The target is the phosphopantetheine-binding protein from a Caulobacter species.

Target sequence: MSAQAMVKQDGGQDSVRRVLALVDAMLARKQRPAAAPDGDLREAGLSSLDTVNLMLAVEGEFDLFLPQDEMTPENFRSAEAIARLVERVA

Starting minibinder sequence: SDEVIEEFIAYLEADAPDSKRLKIYIKKIKKWYRLFIKEQGEDEEEVEEFLEFLKGMLKVAEKSGDEEAVEIVEEMKEEIEEELEELEEALSQ

In silico complex, binder last:
Amino acid sequence: MSAQAMVKQDGGQDSVRRVLALVDAMLARKQRPAAAPDGDLREAGLSSLDTVNLMLAVEGEFDLFLPQDEMTPENFRSAEAIARLVERVA
Amino acid sequence: SDEVIEEFIAYLEADAPDSKRLKIYIKKIKKWYRLFIKEQGEDEEEVEEFLEFLKGMLKVAEKSGDEEAVEIVEEMKEEIEEELEELEEALSQ
């Protein structure tokens, strides 16, 4: 029995879906198609400024405050990366 | 670009009701600029958009009445304006 088993069977798909909803709302305002869960958000059409607003939207959606050390290009490269960050910080 | 700034202001007004929290967001955004724009290969258009974003943030800081918040944003804006001038000069050579 280990905490490791709980982490591997988590609701990560729910977190990914919630992050994708935020991303797709921004992309829809730009008339861009929905993003793939592992798709690079810059290639999907989000500018660097959109990423600032995405960070704020994520904090509001998940009721958390992202530490400055977790604000990295790798953590924000895709919806899946953001979801993993959210689950790690939560 | 006006839509991005308005969205940012709306989030700040909903979540940053006092000057302490506003300064924290300003510092997070300064670090974000370094990591997502400066270190990722500066694009003149992205730097220009970020400067317009900072003009909006400066208005929010001025409205708060916190002189330290205003100073932080003004210093960041000046640093980035210098970087834009250097970028434009490099592109013209």
């Amino acid at each position: 029995m280990s905490a490791q088993a709980m982490v591997k069977q988590d609701g990560g798909q729910d977190s990914v879906r919630r992050v994708l909803a935020l991303v797709d709302a921004m992309l829809a305002r730009k008339q861009r198609p929905a993003a793939a869960p592992d798709g690079d958000l810059r290639e999907a059409g989000l500018s660097s400024l959109d990423t600032v607003n995405l960070m704020l939207a994520v904090e509001g959606e998940f009721d958390l405050f992202l530490p400055q050390d977790e604000m990295t290009p790798e953590n924000f490269r895709s919806a899946e990366a953001i979801a993993r960050l959210v689950e790690r910080v939560a | 670009s006006d839509e991005v700034i308005e969205e940012f202001i709306a989030y700040l007004e909903a979540d940053a009701p006092d000057s302490k929290r506003l300064k924290i967001y300003i510092k997070k955004i300064k670090k974000w600029y370094r990591l997502f724009i400066k270190e990722q290969g500066e694009d003149e258009e992205e730097v220009e958009e970020f400067l317009e974003f900072l003009k909006g943030m400066l208005k929010v800081a001025e409205k708060s009445g916190d002189e330290e918040a205003v100073e932080i944003v003004e210093e960041m804006k000046e640093e980035i304006e210098e970087e834009l001038e250097e970028l434009e000069e490099a592109l013209s050579q």

Every structure and every effect on binding described here comes from computation, with no experiment behind it.

## Mutant 1

The binder substitutions are V4F, K28R and E46M. V4 rests on target L49, and E46 hydrogen-bonds to target S48. K28 lies against target M55, F65, Q68 and M71, forming a salt bridge with E59 and a hydrogen bond to the L66 backbone.

The mutant scores below the starting design, which remains the reference, the best design so far. The complex cannot be modelled reliably, so the cause is unresolved.

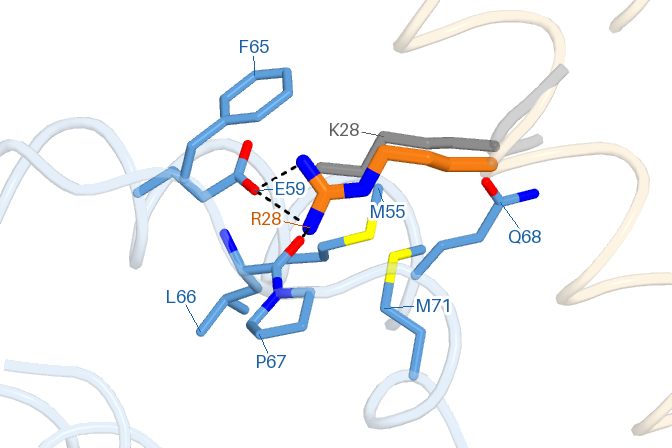
Binder K28R (old side chain gray, new orange) with target residues in blue, including M55, E59, F65 and L66. The close-ups each come from a single predicted structure, whose polar contacts are dashed; the discussion ignores those that don't recur across predictions.

## Mutant 2

K28I, K31A, W32L and K63E come together. K28 pairs with target E59, K31 hydrogen-bonds to the target Q68 backbone, and W32 covers target T51, V52 and M71. K63 has no lasting contact.

Predicted binding is reduced, and the binder's placement is uncertain. Isoleucine cannot reproduce the polar bonds of K28, though the other substitutions may also contribute.

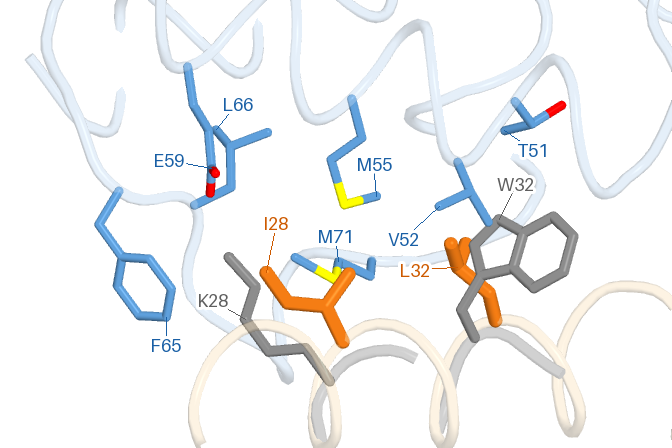
Binder K28I and W32L near target V52, M55, E59 and M71.

## Mutant 3

F53I changes a residue in binder helix 3 that sits against target L49 and V52.

Predicted binding is improved, and F53I enters the reference. Isoleucine keeps the same partners, while binder Y25 gains a hydrogen bond to target E59 and binder K31 loses its bond to target Q68. The smaller side chain may let the helices settle differently.

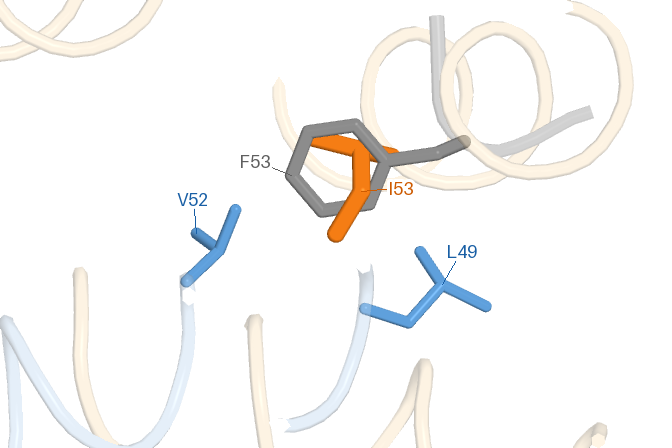
Binder F53I beside target L49 and V52.

## Mutant 4

Y11K is paired with K27N. In helix 1, Y11 spreads over target M26, N53, L56 and A57, whereas K27 only grazes target Q68.

The pair scores below the reference. Of the ring's partners, K11 keeps only target L56, and N27 remains marginal. Loss of the broad aromatic surface is the likelier cause, although it is not tested alone.

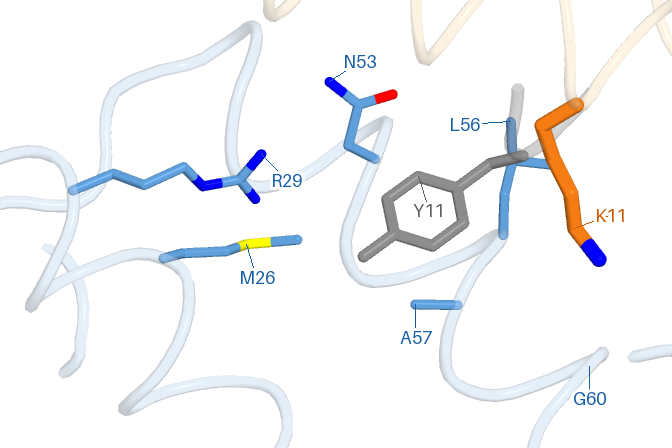
Binder Y11K near target M26, N53, L56 and A57.

## Mutant 5

V4L lengthens a helix 1 residue that touches target L49 and makes a backbone hydrogen bond to target N53.

Predicted binding is sharply reduced, and no dependable model of the complex emerges. Both side chains are hydrophobic, so the difficulty may be how leucine's shape fits among its present neighbours.

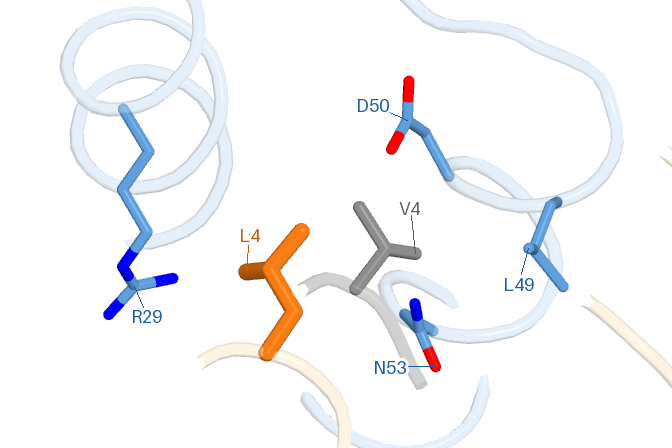
Binder V4L with target R29, L49, D50 and N53.

## Mutant 6

This mutant combines E3D, F8D, L12K and K28L. E3 and L12 brush target R29 and L56 respectively, F8 presses on target V52 and L56, and K28 bonds to target E59 and L66.

It scores far below the reference, with no trustworthy bound structure. Plausibly, placing charges against a hydrophobic patch and removing a salt bridge are both costly.

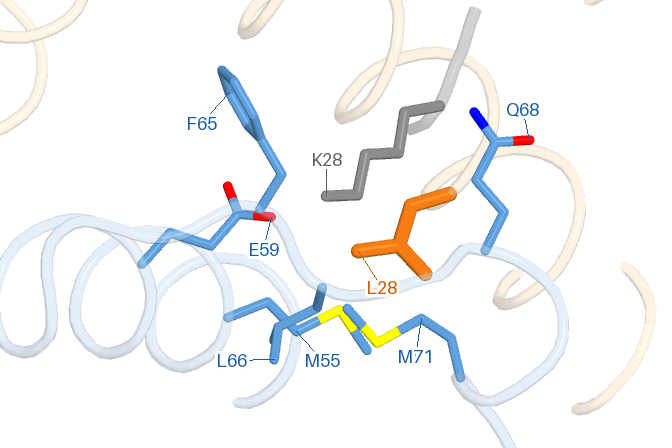
Binder K28L near target M55, E59, F65 and L66.

## Mutant 7

F8I replaces the helix 1 ring that lies on target V52 and L56.

Predicted binding is reduced. I8 touches target L49 and N53 as well as the old partners, but binder V4 and Y11 lose their contacts with target N53. The branched side chain may shift helix 1 unfavorably: reaching more residues does not guarantee a better fit.

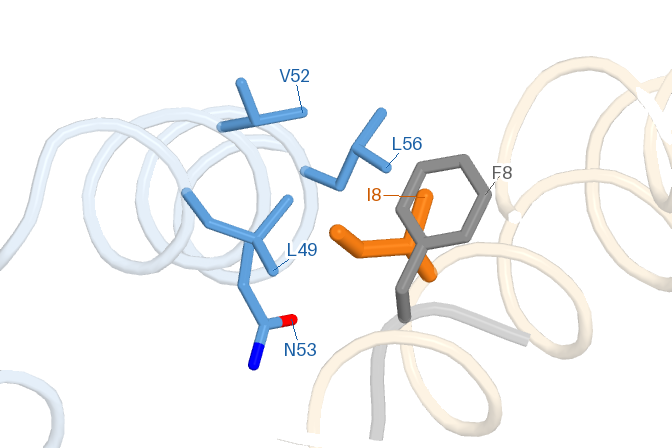
Binder F8I with target L49, V52, N53 and L56.

## Mutant 8

V4L appears with W32L and Q40V. V4 contacts target L49 and N53, W32 covers target S48, T51 and V52, and Q40 meets target P73.

The combination scores far below the reference and cannot be positioned with confidence. Since V4L alone causes a large predicted drop in this background, little can be concluded about the other two.

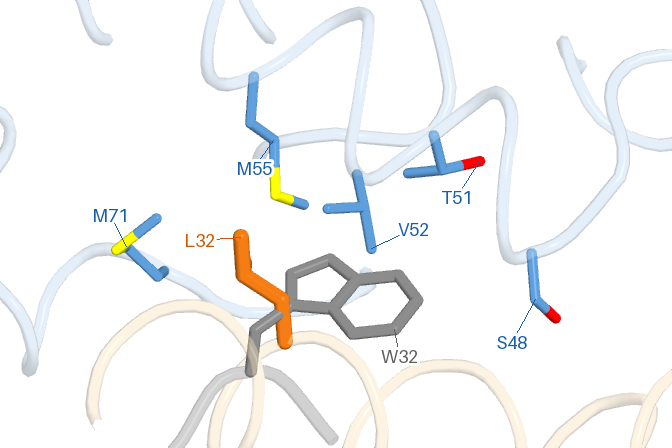
Binder W32L near target S48, T51, V52 and M71.

## Mutant 9

K31A, W32L and E49D each shrink a side chain. K31 leans on target Q68, W32 on target S48, T51 and V52, and E49 on target L49.

Predicted binding is reduced. A31 and L32 now reach target M71, and D49 keeps its partner. L32 retains target V52 but gives up S48 and T51, suggesting that it incompletely fills the tryptophan's space here.

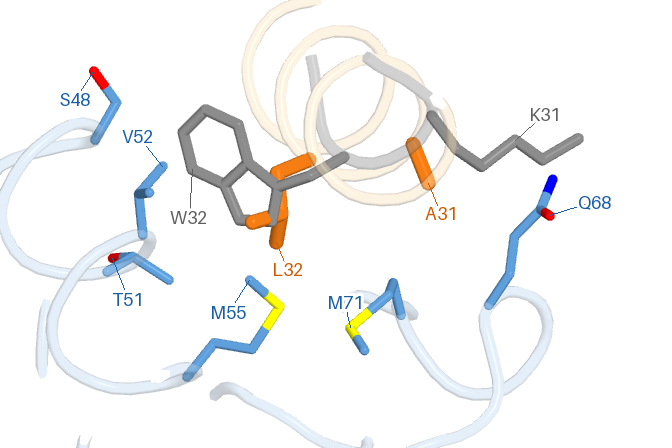
Binder W32L and K31A near target T51, V52, Q68 and M71.

## Mutant 10

The substitutions are E3F, K31A, W32E and E49M. E3 skims target R29, K31 and E49 touch target Q68 and L49 respectively, and W32 sits over target V52 and its neighbours.

Predicted binding is greatly reduced, leaving the bound arrangement uncertain. W32E is a reasonable suspect, because burying a carboxylate strips away its water without necessarily supplying a partner.

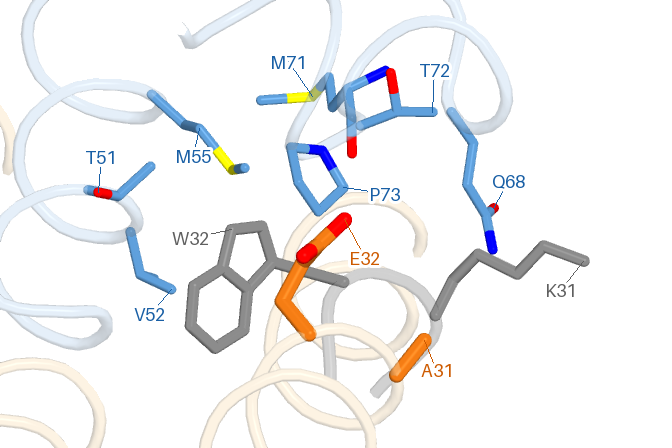
Binder W32E and K31A near target V52, M55, Q68 and M71.

## Mutant 11

D15K accompanies K77L. D15 touches target L56 and lies near the similarly charged target E59. K77, in helix 4, makes no steady contact.

The mutant scores above the reference, and both substitutions carry forward. K15 only brushes target L56, E59, G60 and L64, so relief of charge repulsion is a likelier explanation than a new bond. A contribution from K77L cannot be excluded.

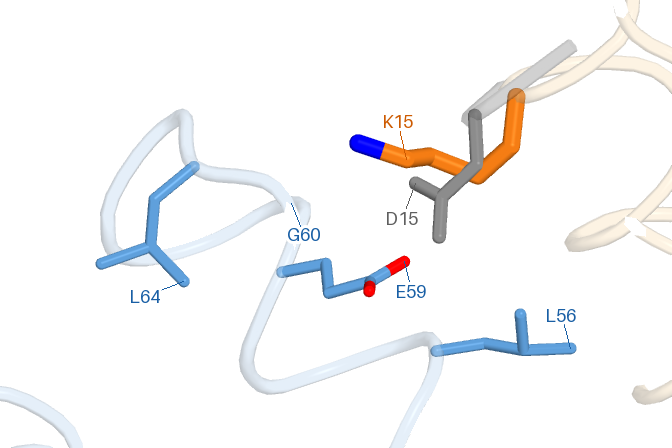
Binder D15K with target L56, E59, G60 and L64.

## Mutant 12

W32L, L35G, E42L and E49D are made together. W32 touches target S48 and V52, L35 grazes target M71 and P73, and E49 rests on target L49. Loop residue E42 has no regular partner.

Predicted binding is improved, and all four join the reference. L32 nestles against target M71, T72 and F76, which binder F36 relinquishes, and D49 hydrogen-bonds to the target S48 backbone. Mutant 9 also contains W32L and E49D, so context evidently matters. Perhaps removing the side chain at binder position 35 lets L32 reach this patch.

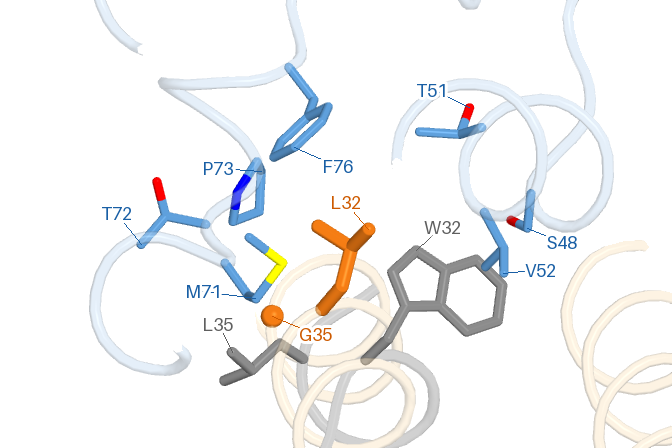
Binder W32L and L35G near target M71, T72, P73 and F76.

## Mutant 13

V4L and F50W come with I53F, which restores the starting residue. V4 contacts target L49 and N53, F50 touches target S48, and I53 touches target L49.

This mutant scores above the reference and replaces it. W50 hydrogen-bonds to target S48 and lies against L49 and V52, while F53 stays on target L49 and L4 meets target R29. Tryptophan's large ring and NH donor suit this mixed surface and may help accommodate L4, which is costly in mutant 5, but their effect is not isolated.

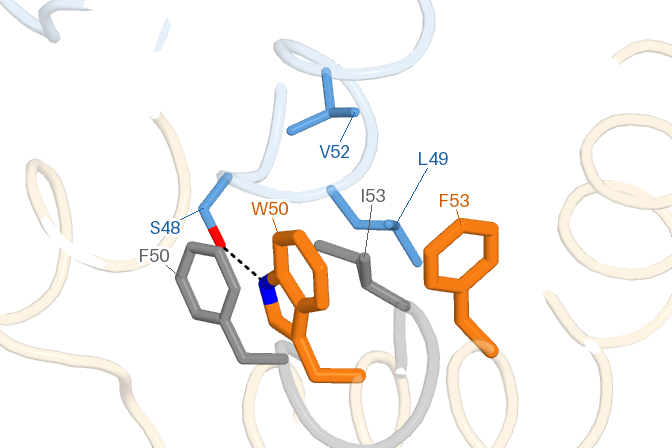
Binder F50W and I53F with target S48, L49 and V52.

## Mutant 14

F8I is combined with L54F. F8 now contacts target L49, V52, N53 and L56, while L54 has no persistent target contact.

Predicted binding is improved, and both are kept. I8 lets go of target L56, and binder L4 gains target L49, D50 and N53. Given the opposite result in mutant 7, F54 or the intervening substitutions probably alter how helix 1 sits.

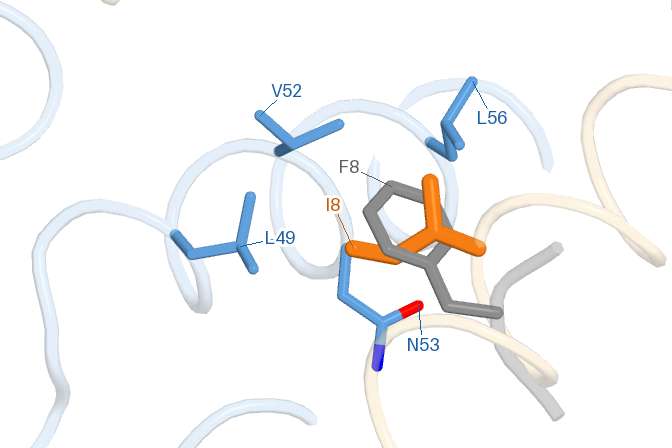
Binder F8I beside target L49, V52, N53 and L56.

## Mutant 15

Here the substitutions are Y11E, I24T and E46I. Y11 hydrogen-bonds to the target L56 backbone, I24 touches target F65, and E46 forms a salt bridge with target R42 and hydrogen bonds with S48.

Predicted binding is essentially unchanged, so the reference stays. E11 and T24 still touch the same partners, but I46 only skims its own. Either the lost bonds contribute little, or a new salt bridge between binder E39 and target R77 helps compensate.

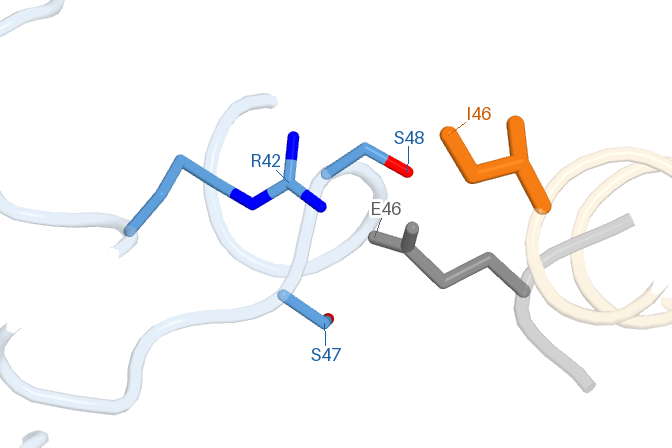
Binder E46I with target R42, S47 and S48.

## Mutant 16

K15H, I24L and G35D are introduced. K15 lightly touches target L56, E59 and G60, I24 rests on target F65, and G35 just reaches target P73.

The mutant scores about level with the reference and is not retained. H15 has no stable contact, L24 keeps target F65, and D35 lies against target P73. These positions seem to tolerate some variety.

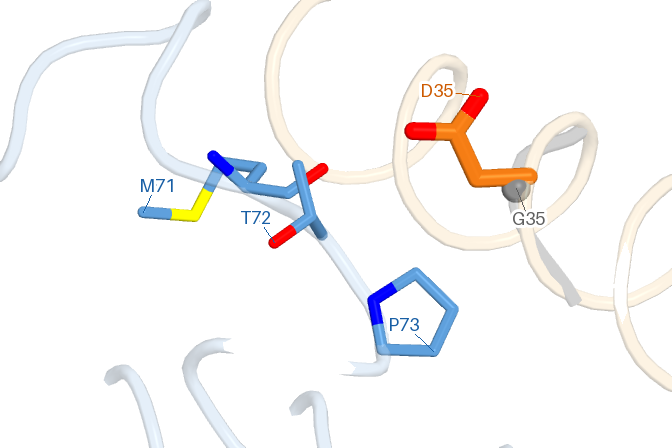
Binder G35D with target M71, T72 and P73.

## Mutant 17

This mutant carries Y25V, K31Q, L42V and F53P. Y25 lies on target M55 and L56 and hydrogen-bonds to E59, and K31 contacts target Q68, D69 and M71. L42 grazes target R42 and S48, and F53 touches target L49.

It scores far below the reference, without a reliable bound model. Proline probably disrupts helix 3, and valine lacks tyrosine's reach and hydroxyl, but these effects cannot be separated.

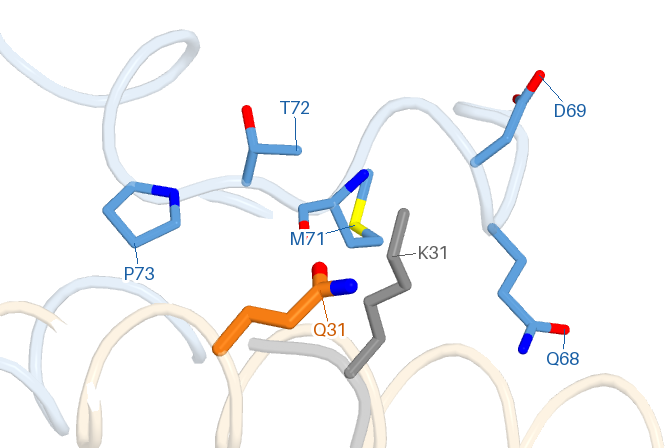
Binder K31Q, overlaid on the earlier design's pose, near target Q68, D69 and M71.

## Mutant 18

I5K, K31E and F36L come together. I5 brushes target L49, and F36 covers target S48, T51 and P73. K31 touches target Q68 and M71 and hydrogen-bonds to the D69 backbone.

Predicted binding is reduced. K5 rests on target L49, E31 keeps only target M71, and L36 loses target T51. Glutamate cannot donate lysine's hydrogen bond and may be repelled by target D69, while the smaller L36 could add to the loss.

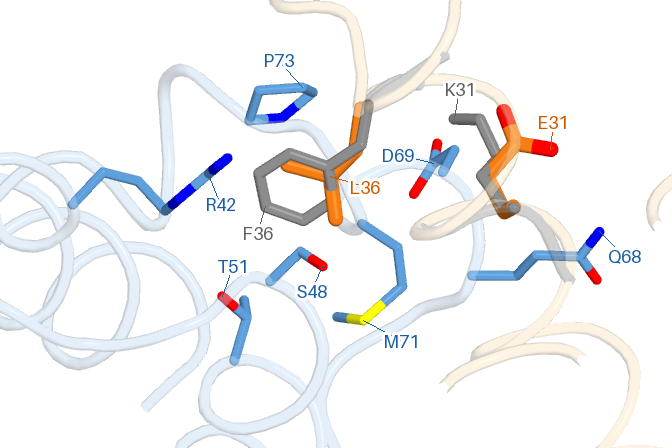
Binder F36L and K31E near target T51, Q68, D69 and P73.

## Mutant 19

The substitutions are K27R, F36Y and E39K. K27 grazes target Q68, F36 covers target S48, T51 and P73, and E39 also meets target P73.

Predicted binding is about the same, and the reference stands. R27 stays peripheral, Y36 adds a hydrogen bond to target T51, and K39 forms a salt bridge with target E74. Such bonds may merely replace equally good ones with water.

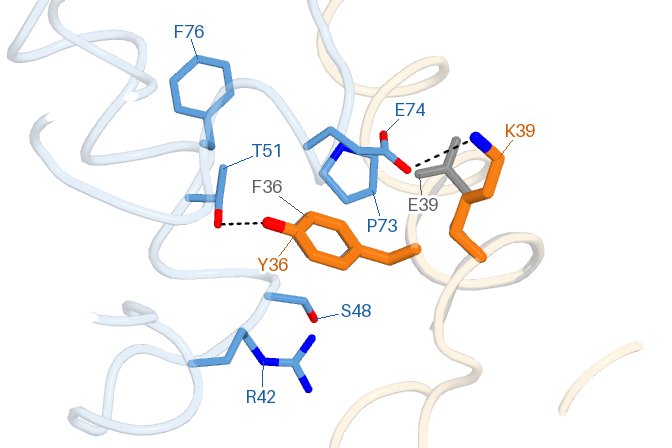
Binder F36Y and E39K near target T51, P73 and E74.

## The resulting design

Mutant 14 is the best overall and scores far above the start. It carries V4L, F8I, D15K, W32L, L35G, E42L, E49D, F50W, L54F and K77L.

Final sequence: SDELIEEIIAYLEAKAPDSKRLKIYIKKIKKLYRGFIKEQGLDEEEVEDWLEFFKGMLKVAEKSGDEEAVEIVEEMLEEIEEELEELEEALSQ

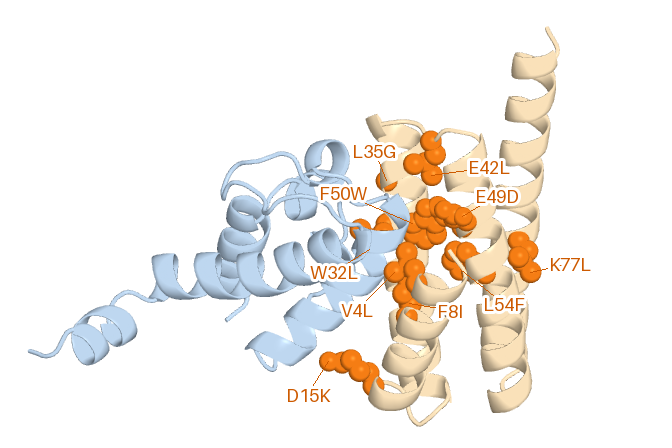
The final complex, with the target pale blue, the binder pale orange and side chains that differ from the start as orange spheres.

## What this target wants

The predictions favor hydrophobic cover for target L49, V52 and L56, supplied by aliphatic binder residues L4, I8, L12 and I29 and aromatic Y11, Y25, W50 and F53. Binder L32 fits against target M71, T72 and F76, and an aromatic ring at binder position 36 spans target S48, T51 and P73.

The favored polar residues combine close packing with a bond: binder K28 with target E59 and the L66 backbone, Y25 with target E59, K31 with the target D69 backbone, and W50 with target S48. Every mutant replacing K28 or K31 scores lower, though none changes either alone. Binder positions 24, 39 and 46 appear more forgiving.

The predictions argue against acidic residues at binder positions 8, 15, 31 and 32 and against proline within helix 3, on evidence from combined substitutions. They also favor choosing hydrophobic shapes together, since L4, I8 and L32 each appear in lower-scoring mutants as well as in the best design.